Side-chain requirements of a minibinder against the RimM PRC barrel domain

A site built from β-strands, loops and a short helix poses a mixed chemical problem: a binder must cover exposed hydrocarbon without stranding the polar groups beside it away from water. The target here is the ribosome maturation factor RimM PRC barrel domain-containing protein from unclassified Elusimicrobiota, and the binder is a 94-residue minibinder. All structures and binding outcomes are computed, and none comes from an experiment.

Target sequence: MWKVSELAGSRVETTDGMFLGLLTDVIPTGANDVFVVRDEDREVLIPALKTVVVEVSIQDKKIVVKPPPGLLEIYAGPPGSGNPR

Starting binder sequence: SPRYLKFSEEYVSEKEVIRKIARLAEEAGLNFDEDKLVHVKAPKGVHLYIFDDTVINEDGEPEERILIVTAFKNPKTGLLKIVSAMLVTADDVL

Computed backbone of the complex, before any changes:
């Protein structure tokens, strides 16, 4: 189990290479931890599960995730609103 | 390993999201209790709901199971849509 201070500021990207943001916090919930990943005013909540968090590199400050199906569509913005790249 | 559950993809009230979570939990064999549901909110409409229960598995042994539901809140309407529902065990937790 790693400390939050070791992970804070890590780049978080998907297995497809999409940048999600930086890890700003780890929330314990009793059952599993939740990674808070922030890009400007967007926050993504990633459950810390072995099949979701597929790589953690403290040395490279990099975390790679495979988000559950449907989750990435949230970060592209709601339908009709557009999501600037 | 995680089991992905099926859910309806309509925008609904938060009360209806909780009813959908209750149905998912009960279909997965859990004894749902709304007072034990953990709710994590992020800005910009991301909501995470977590419910765990201990059940007797196929081998007759106690097994902690965790239902993890992600929903998105449309900022214009305030309604929520479930976008992910996972059933995992304690062995799946990082």

Mutations always refer to the binder. Each design in this ranked series is made from, and compared with, the reference, meaning the best sequence so far.

Design 1 is Ile66Pro + Phe72Leu, in the third strand, where Ile66 contacts target Ala31 and Phe72 contacts target Ile74. The variant is predicted to bind worse and is set aside. It cannot be placed reliably on the target, so its contacts are unknown. Proline may disrupt the strand, but its effect is not separable from that of Leu72.

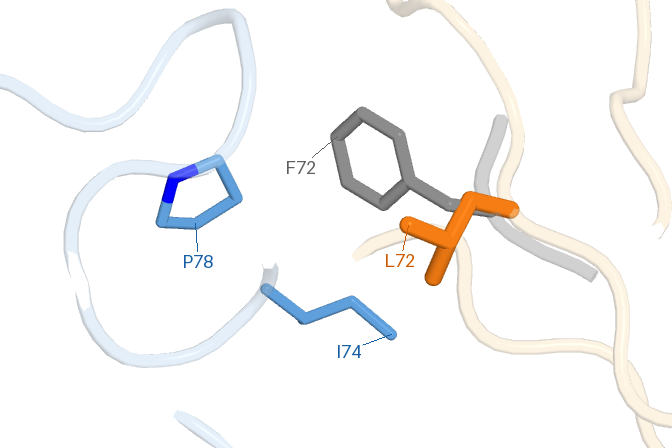
Phe72Leu near target Ile74 and Pro78, with the old side chain gray, the new one orange and target residues blue. These views use one predicted model apiece and draw its polar contacts as dashes; the text goes by what most predictions agree on, which may be fewer bonds.

Design 2 is Lys41Leu + Val46Leu. Lys41 has no persistent target contact, and Val46 rests on target Leu45. The binder ends up with about the same predicted affinity, and the reference stands. Leu46 extends to target Leu71 and Tyr75, while Leu41 finds no partner. Binder Val40 and Ile68 each give up a contact, which may offset the added reach.

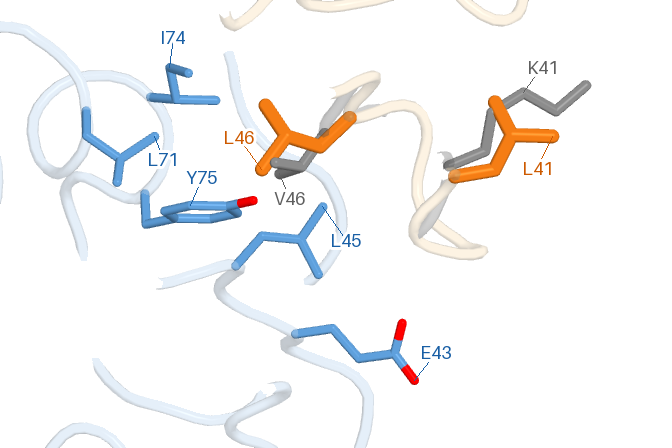
Val46Leu and Lys41Leu with target Leu45, Leu71 and Tyr75.

Design 3, Pro75Phe + Met86Ser, changes a loop proline with no stable partner and a methionine lying against target Leu49 and Pro68. This sequence is modelled to bind about as tightly and is not retained. Phe75 only grazes target Asn83, and Ser86 target Pro68. New contacts from binder Lys44 and Val46 may compensate for the missing methionine.

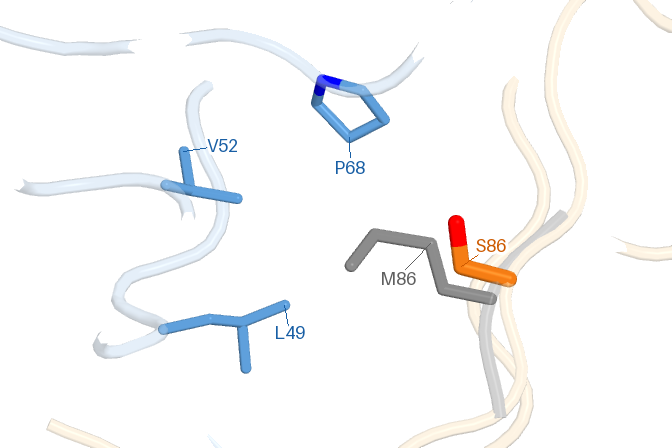
Met86Ser with target Leu49, Val52 and Pro68.

Design 4 is Leu48Arg + Ile50Val, in the second strand. Leu48 covers target Val34 and Leu45, and Ile50 meets target Thr29. Predicted binding falls sharply, and both mutations are dropped. No dependable pose emerges. Placing a charge on a hydrophobic patch is the likely cost, although the shorter Val50 may contribute.

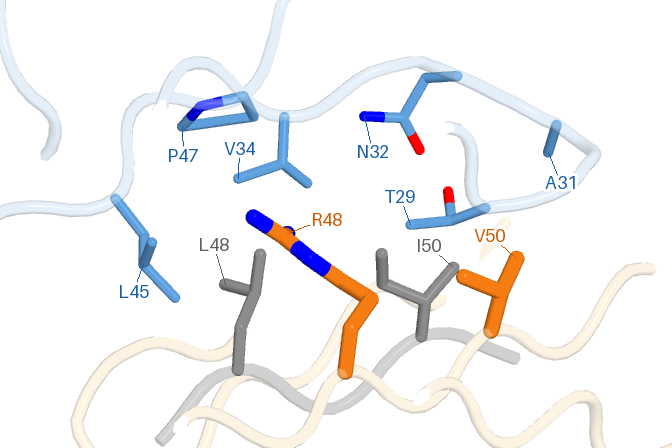
Leu48Arg and Ile50Val with target Thr29, Val34 and Leu45.

Design 5 is Val46Gln alone, replacing the second-strand valine that touches target Leu45. The variant is predicted to bind far better and becomes the reference. Gln46 still lies against target Leu45 and now hydrogen bonds to its backbone, while binder Val83 gains contact with target Gly70. Since leucine offered more hydrocarbon here without evident benefit, satisfying a backbone group of the target strand is the probable advantage.

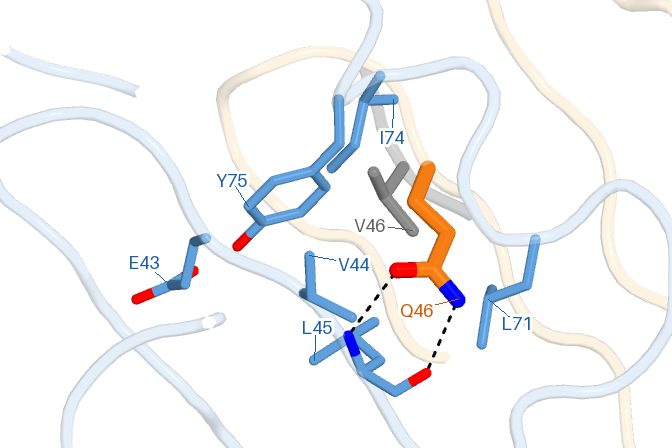
Val46Gln with target Glu43, Val44, Leu45 and Tyr75.

Design 6 is Asp52Leu + Phe72Lys, at residues touching target Ala31 and Ile74, respectively. The binder is expected to do about as well as before, so neither is kept. Both contacts persist, and Lys72 hydrogen bonds to the backbone of target Glu73, but binder Ala42 leaves target Glu43. The aliphatic stem of lysine may stand in for the ring.

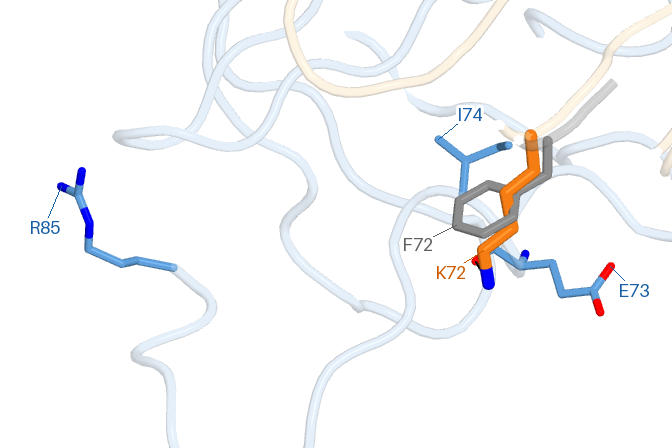
Phe72Lys with target Glu73, Ile74 and Arg85.

Design 7 is Lys44Tyr + Met86Ser. Lys44, in a loop, forms a salt bridge with target Asp41, and Met86 contacts target Leu49 and Pro68. Computed affinity is essentially unchanged, as is the reference. Tyr44 bonds to the backbone of target Asp41 and touches Arg42, whereas Ser86 loses steady contact. Neither the salt bridge nor the methionine appears essential.

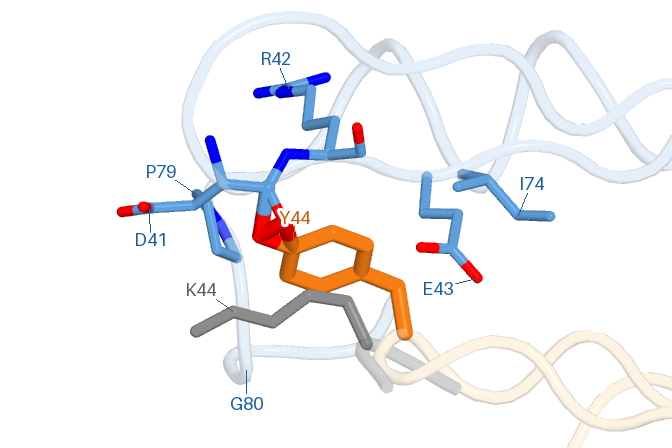
Lys44Tyr with target Asp41, Arg42 and Glu43.

Design 8 is Lys41Leu + Pro43His. Lys41 now brushes target Leu45, and Pro43 sits against target Glu43. Predicted binding stays level, and the pair is not adopted. Leu41 reaches target Ile27, Val34 and Leu45, and His43 hydrogen bonds to target Glu43. The contacts do not explain why this fuller interface brings no gain.

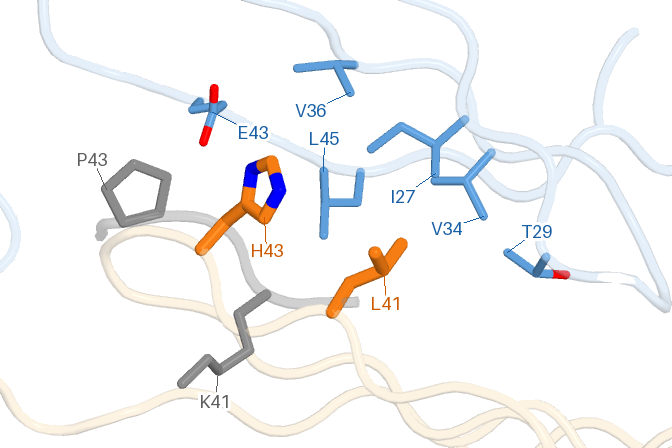
Pro43His and Lys41Leu with target Ile27, Val34, Glu43 and Leu45.

Design 9, Ile50Met, lengthens the side chain facing target Thr29. The variant is predicted to bind about the same, and isoleucine stays. Met50 keeps that contact and adds target Val34, a gain perhaps cancelled by the cost of ordering a flexible chain.

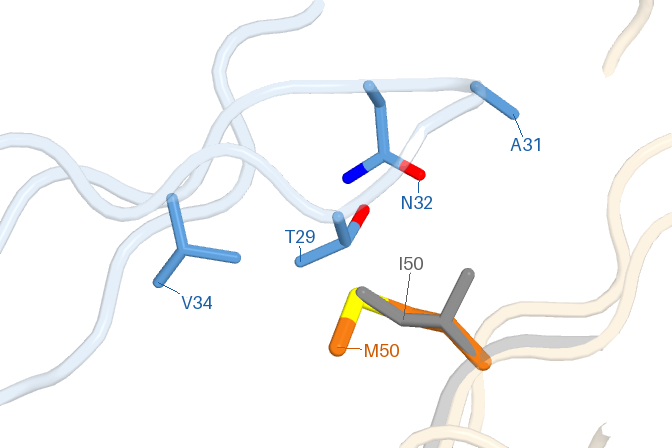
Ile50Met with target Thr29, Asn32 and Val34.

Design 10 is Ile50Tyr + Leu94Met. Ile50 touches target Thr29, while the terminal Leu94 nests among target Trp2, Ala48, Leu49, Lys50 and Val53, its backbone bonded to that of Ala48. The binder ends up far weaker in the prediction and is discarded. Met94 preserves the leucine's contacts. Tyr50 adds target Val34 and a hydrogen bond to Asn32, but binder Val38, Asp52 and Ile68 lose contacts. The ring may wedge the surfaces apart, though neither mutation is isolated.

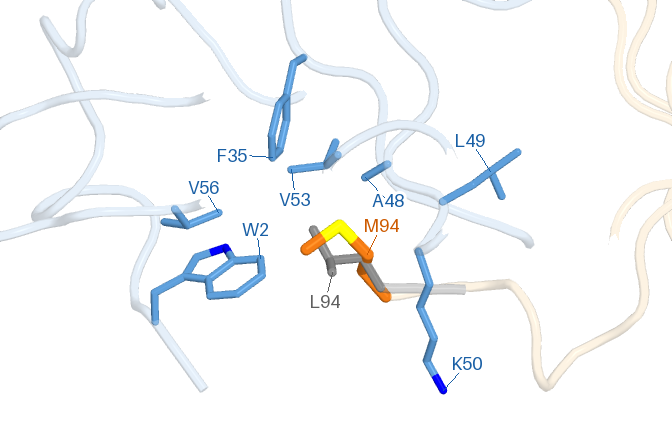
Leu94Met with target Trp2, Ala48, Leu49 and Val53.

Design 11, Lys44Asn + Met86Ile, replaces the lysine paired with target Asp41 and the methionine over target Leu49 and Pro68. This sequence is modelled to bind with similar strength and is not carried forward. Asn44 touches target Arg42 and bonds to the Glu43 backbone, while Ile86 only skims the methionine's partners. Both positions again seem tolerant.

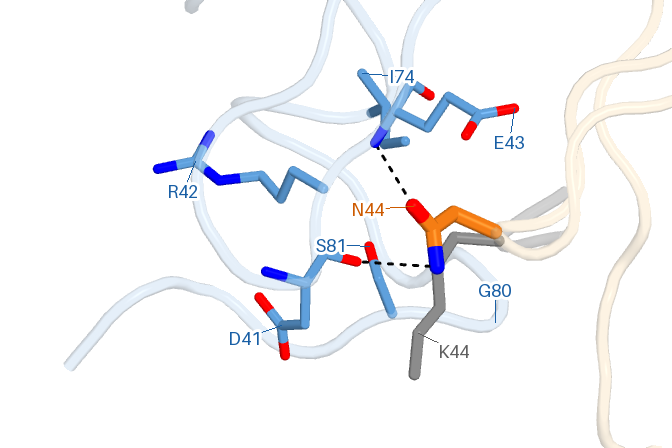
Lys44Asn with target Asp41, Arg42 and Glu43.

Design 12 is Ile68Tyr + Leu94Val. Ile68 lies on target Pro47 and Leu49, and Leu94 occupies the pocket bounded by target Trp2 and Val53. Expected binding drops steeply, leaving the reference in place. Tyr68 adds a hydrogen bond to target Asn32. Val94 keeps its backbone bond but no longer reaches target Trp2 or Val53. An underfilled pocket, crowding by tyrosine, or both could be responsible.

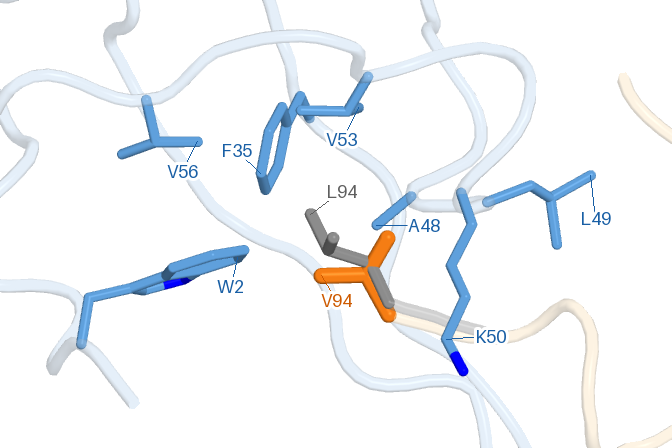
Leu94Val with target Trp2, Ala48 and Val53.

Design 13 is Leu48Met + Ser84Asn. Leu48 covers target Val34 and Leu45, and Ser84, in the fourth strand, scarcely reaches target Pro68 and Pro69. The variant is predicted to bind better and becomes the reference. Met48 additionally contacts target Pro47, which binder Ile68 relinquishes, and Asn84 hydrogen bonds to the backbone of target Pro69. Either the longer nonpolar chain or the new bond could supply the gain.

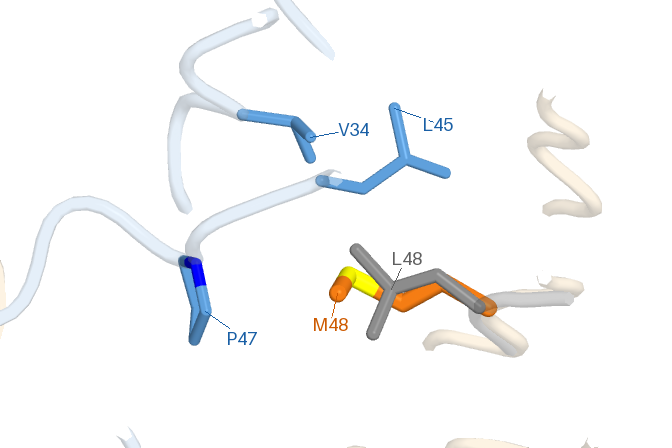
Leu48Met with target Val34, Leu45 and Pro47.

Design 14 is Asn84His + Asp92Arg. Asn84 bonds to the backbone of target Pro69, and Asp92, in the tail, pairs backbone to backbone with target Lys50. The binder comes out far weaker in the model, and neither mutation is kept. Both bonds disappear: His84 leans on target Pro68 and Leu71, and Arg92 bonds to the backbone of target Ala31. Binder Ile68 and Met86 also leave target Leu49, suggesting a shift to a less favorable pose.

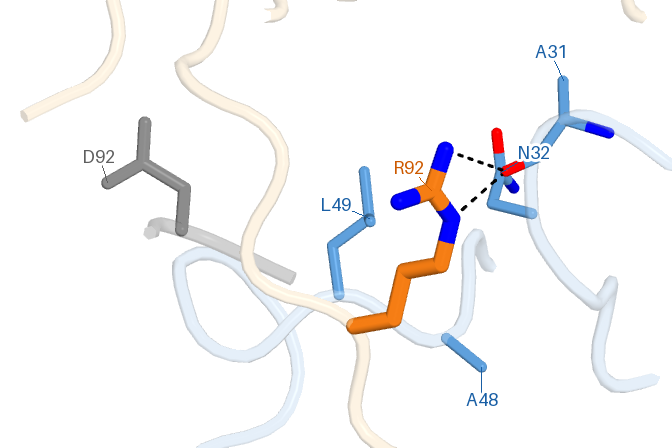
Asp92Arg with target Ala31, Asn32, Ala48 and Leu49, the old binder superposed on the new pose.

Design 15, Ile50Pro + Ile66Leu, alters strand residues touching target Thr29 and Ala31, respectively. This sequence is computed to bind more loosely and is dropped. Both contacts survive and Leu66 adds target Asn32, so contacts alone do not account for the loss. Proline lacks a backbone amide hydrogen and may weaken the binder's sheet.

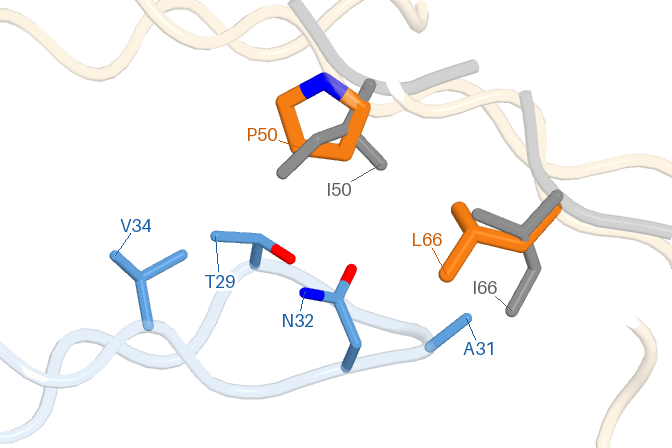
Ile50Pro and Ile66Leu with target Thr29, Ala31 and Asn32.

Design 16 is Ile68Val + Asp92Glu. Ile68 contacts target Leu49, and Asp92 makes the backbone bond to target Lys50. Predicted binding holds steady, and the reference remains. Val68 only brushes target Asn32 and Pro47, while binder Leu94 gains target Phe35. Glu92 preserves both charge and backbone bond, which may be why it is tolerated.

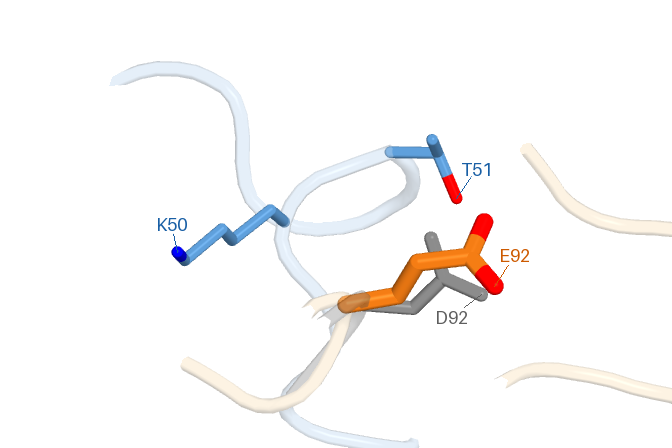
Asp92Glu with target Lys50 and Thr51.

Design 17 is Lys44Thr + Asp52Lys, at residues resting on target Asp41 and Ala31, respectively. The variant is predicted to bind better and becomes the reference. Thr44 contacts target Arg42 and Glu43 and bonds to the latter's backbone. Lys52 keeps target Ala31 and bonds to the Gly30 backbone. Asn44 made a similar bond without a gain, which hints at a role for Lys52, but neither mutation is examined alone.

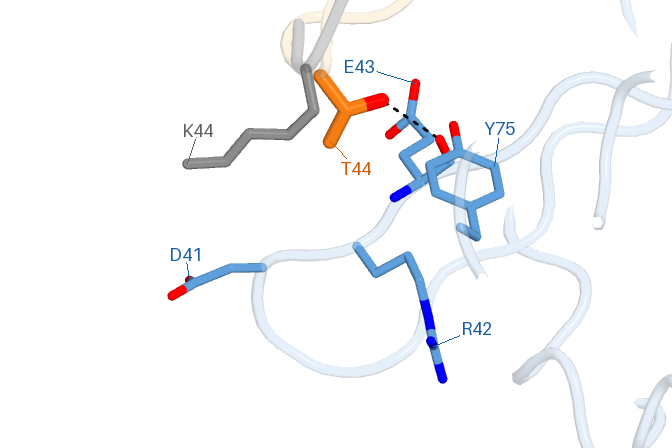
Lys44Thr with target Asp41, Arg42 and Glu43.

Design 18, Val93Asp, changes the tail residue lying against target Asn32. The binder ends up with lower predicted affinity, and valine is retained. Asp93 makes the same contact, so the penalty may come from partly desolvating a carboxylate or from repulsion by nearby target Asp33.

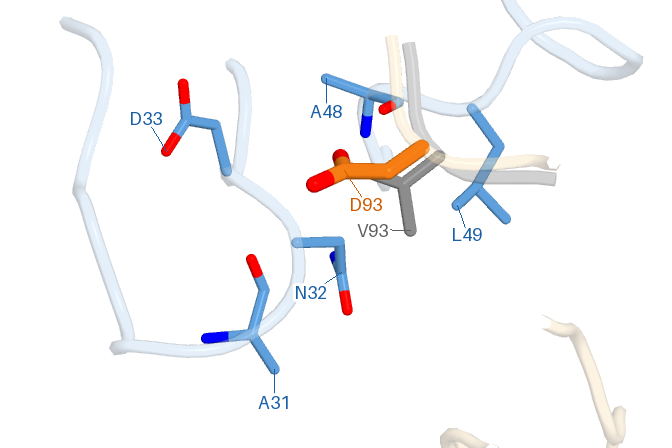
Val93Asp with target Ala31, Asn32 and Asp33.

The best of the series is design 17, which carries Lys44Thr + Val46Gln + Leu48Met + Asp52Lys + Ser84Asn. Its interface is modelled with confidence, and it is predicted to bind far better than the start.

Final binder sequence: SPRYLKFSEEYVSEKEVIRKIARLAEEAGLNFDEDKLVHVKAPTGQHMYIFKDTVINEDGEPEERILIVTAFKNPKTGLLKIVNAMLVTADDVL

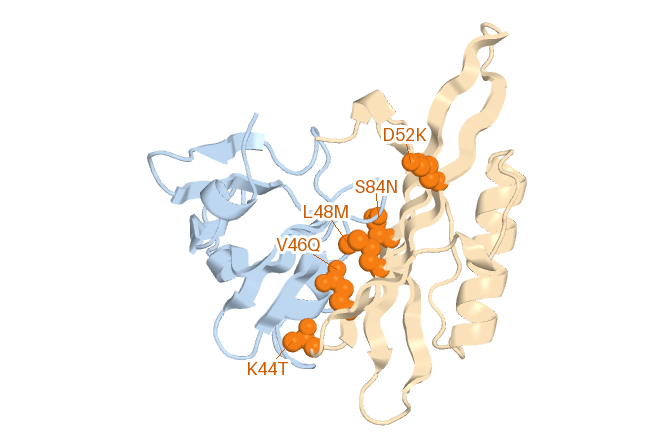
The whole final complex, with the target pale blue, the binder pale orange and side chains differing from the start as orange spheres.

The predictions favor a nonpolar sheet face combined with side chains that hydrogen bond to the target's backbone. The clearest case is glutamine at binder position 46, bonding to target Leu45. Asn84, Thr44 and Lys52 do likewise at target Pro69, Glu43 and Gly30, although each is supported only as part of a pair. Among nonpolar residues, the favored arrangement has methionine or leucine at 48 over target Val34 and Leu45, isoleucine or methionine at 50 against target Thr29, and valine at 93. The favored tail keeps its backbone bonds to target Ala48 and Lys50, with an acidic residue at 92 and Leu94 reaching target Trp2 and Val53.

Binder positions 41, 43, 72 and 86 appear permissive, and extra contacts or hydrogen bonds do not by themselves ensure stronger predicted binding. The predictions argue against aspartate at 93. With the caution due to paired mutations, they also disfavor proline in the strands, arginine at 48 or 92, tyrosine at 50 or 68, histidine at 84 and a shortened side chain at 94.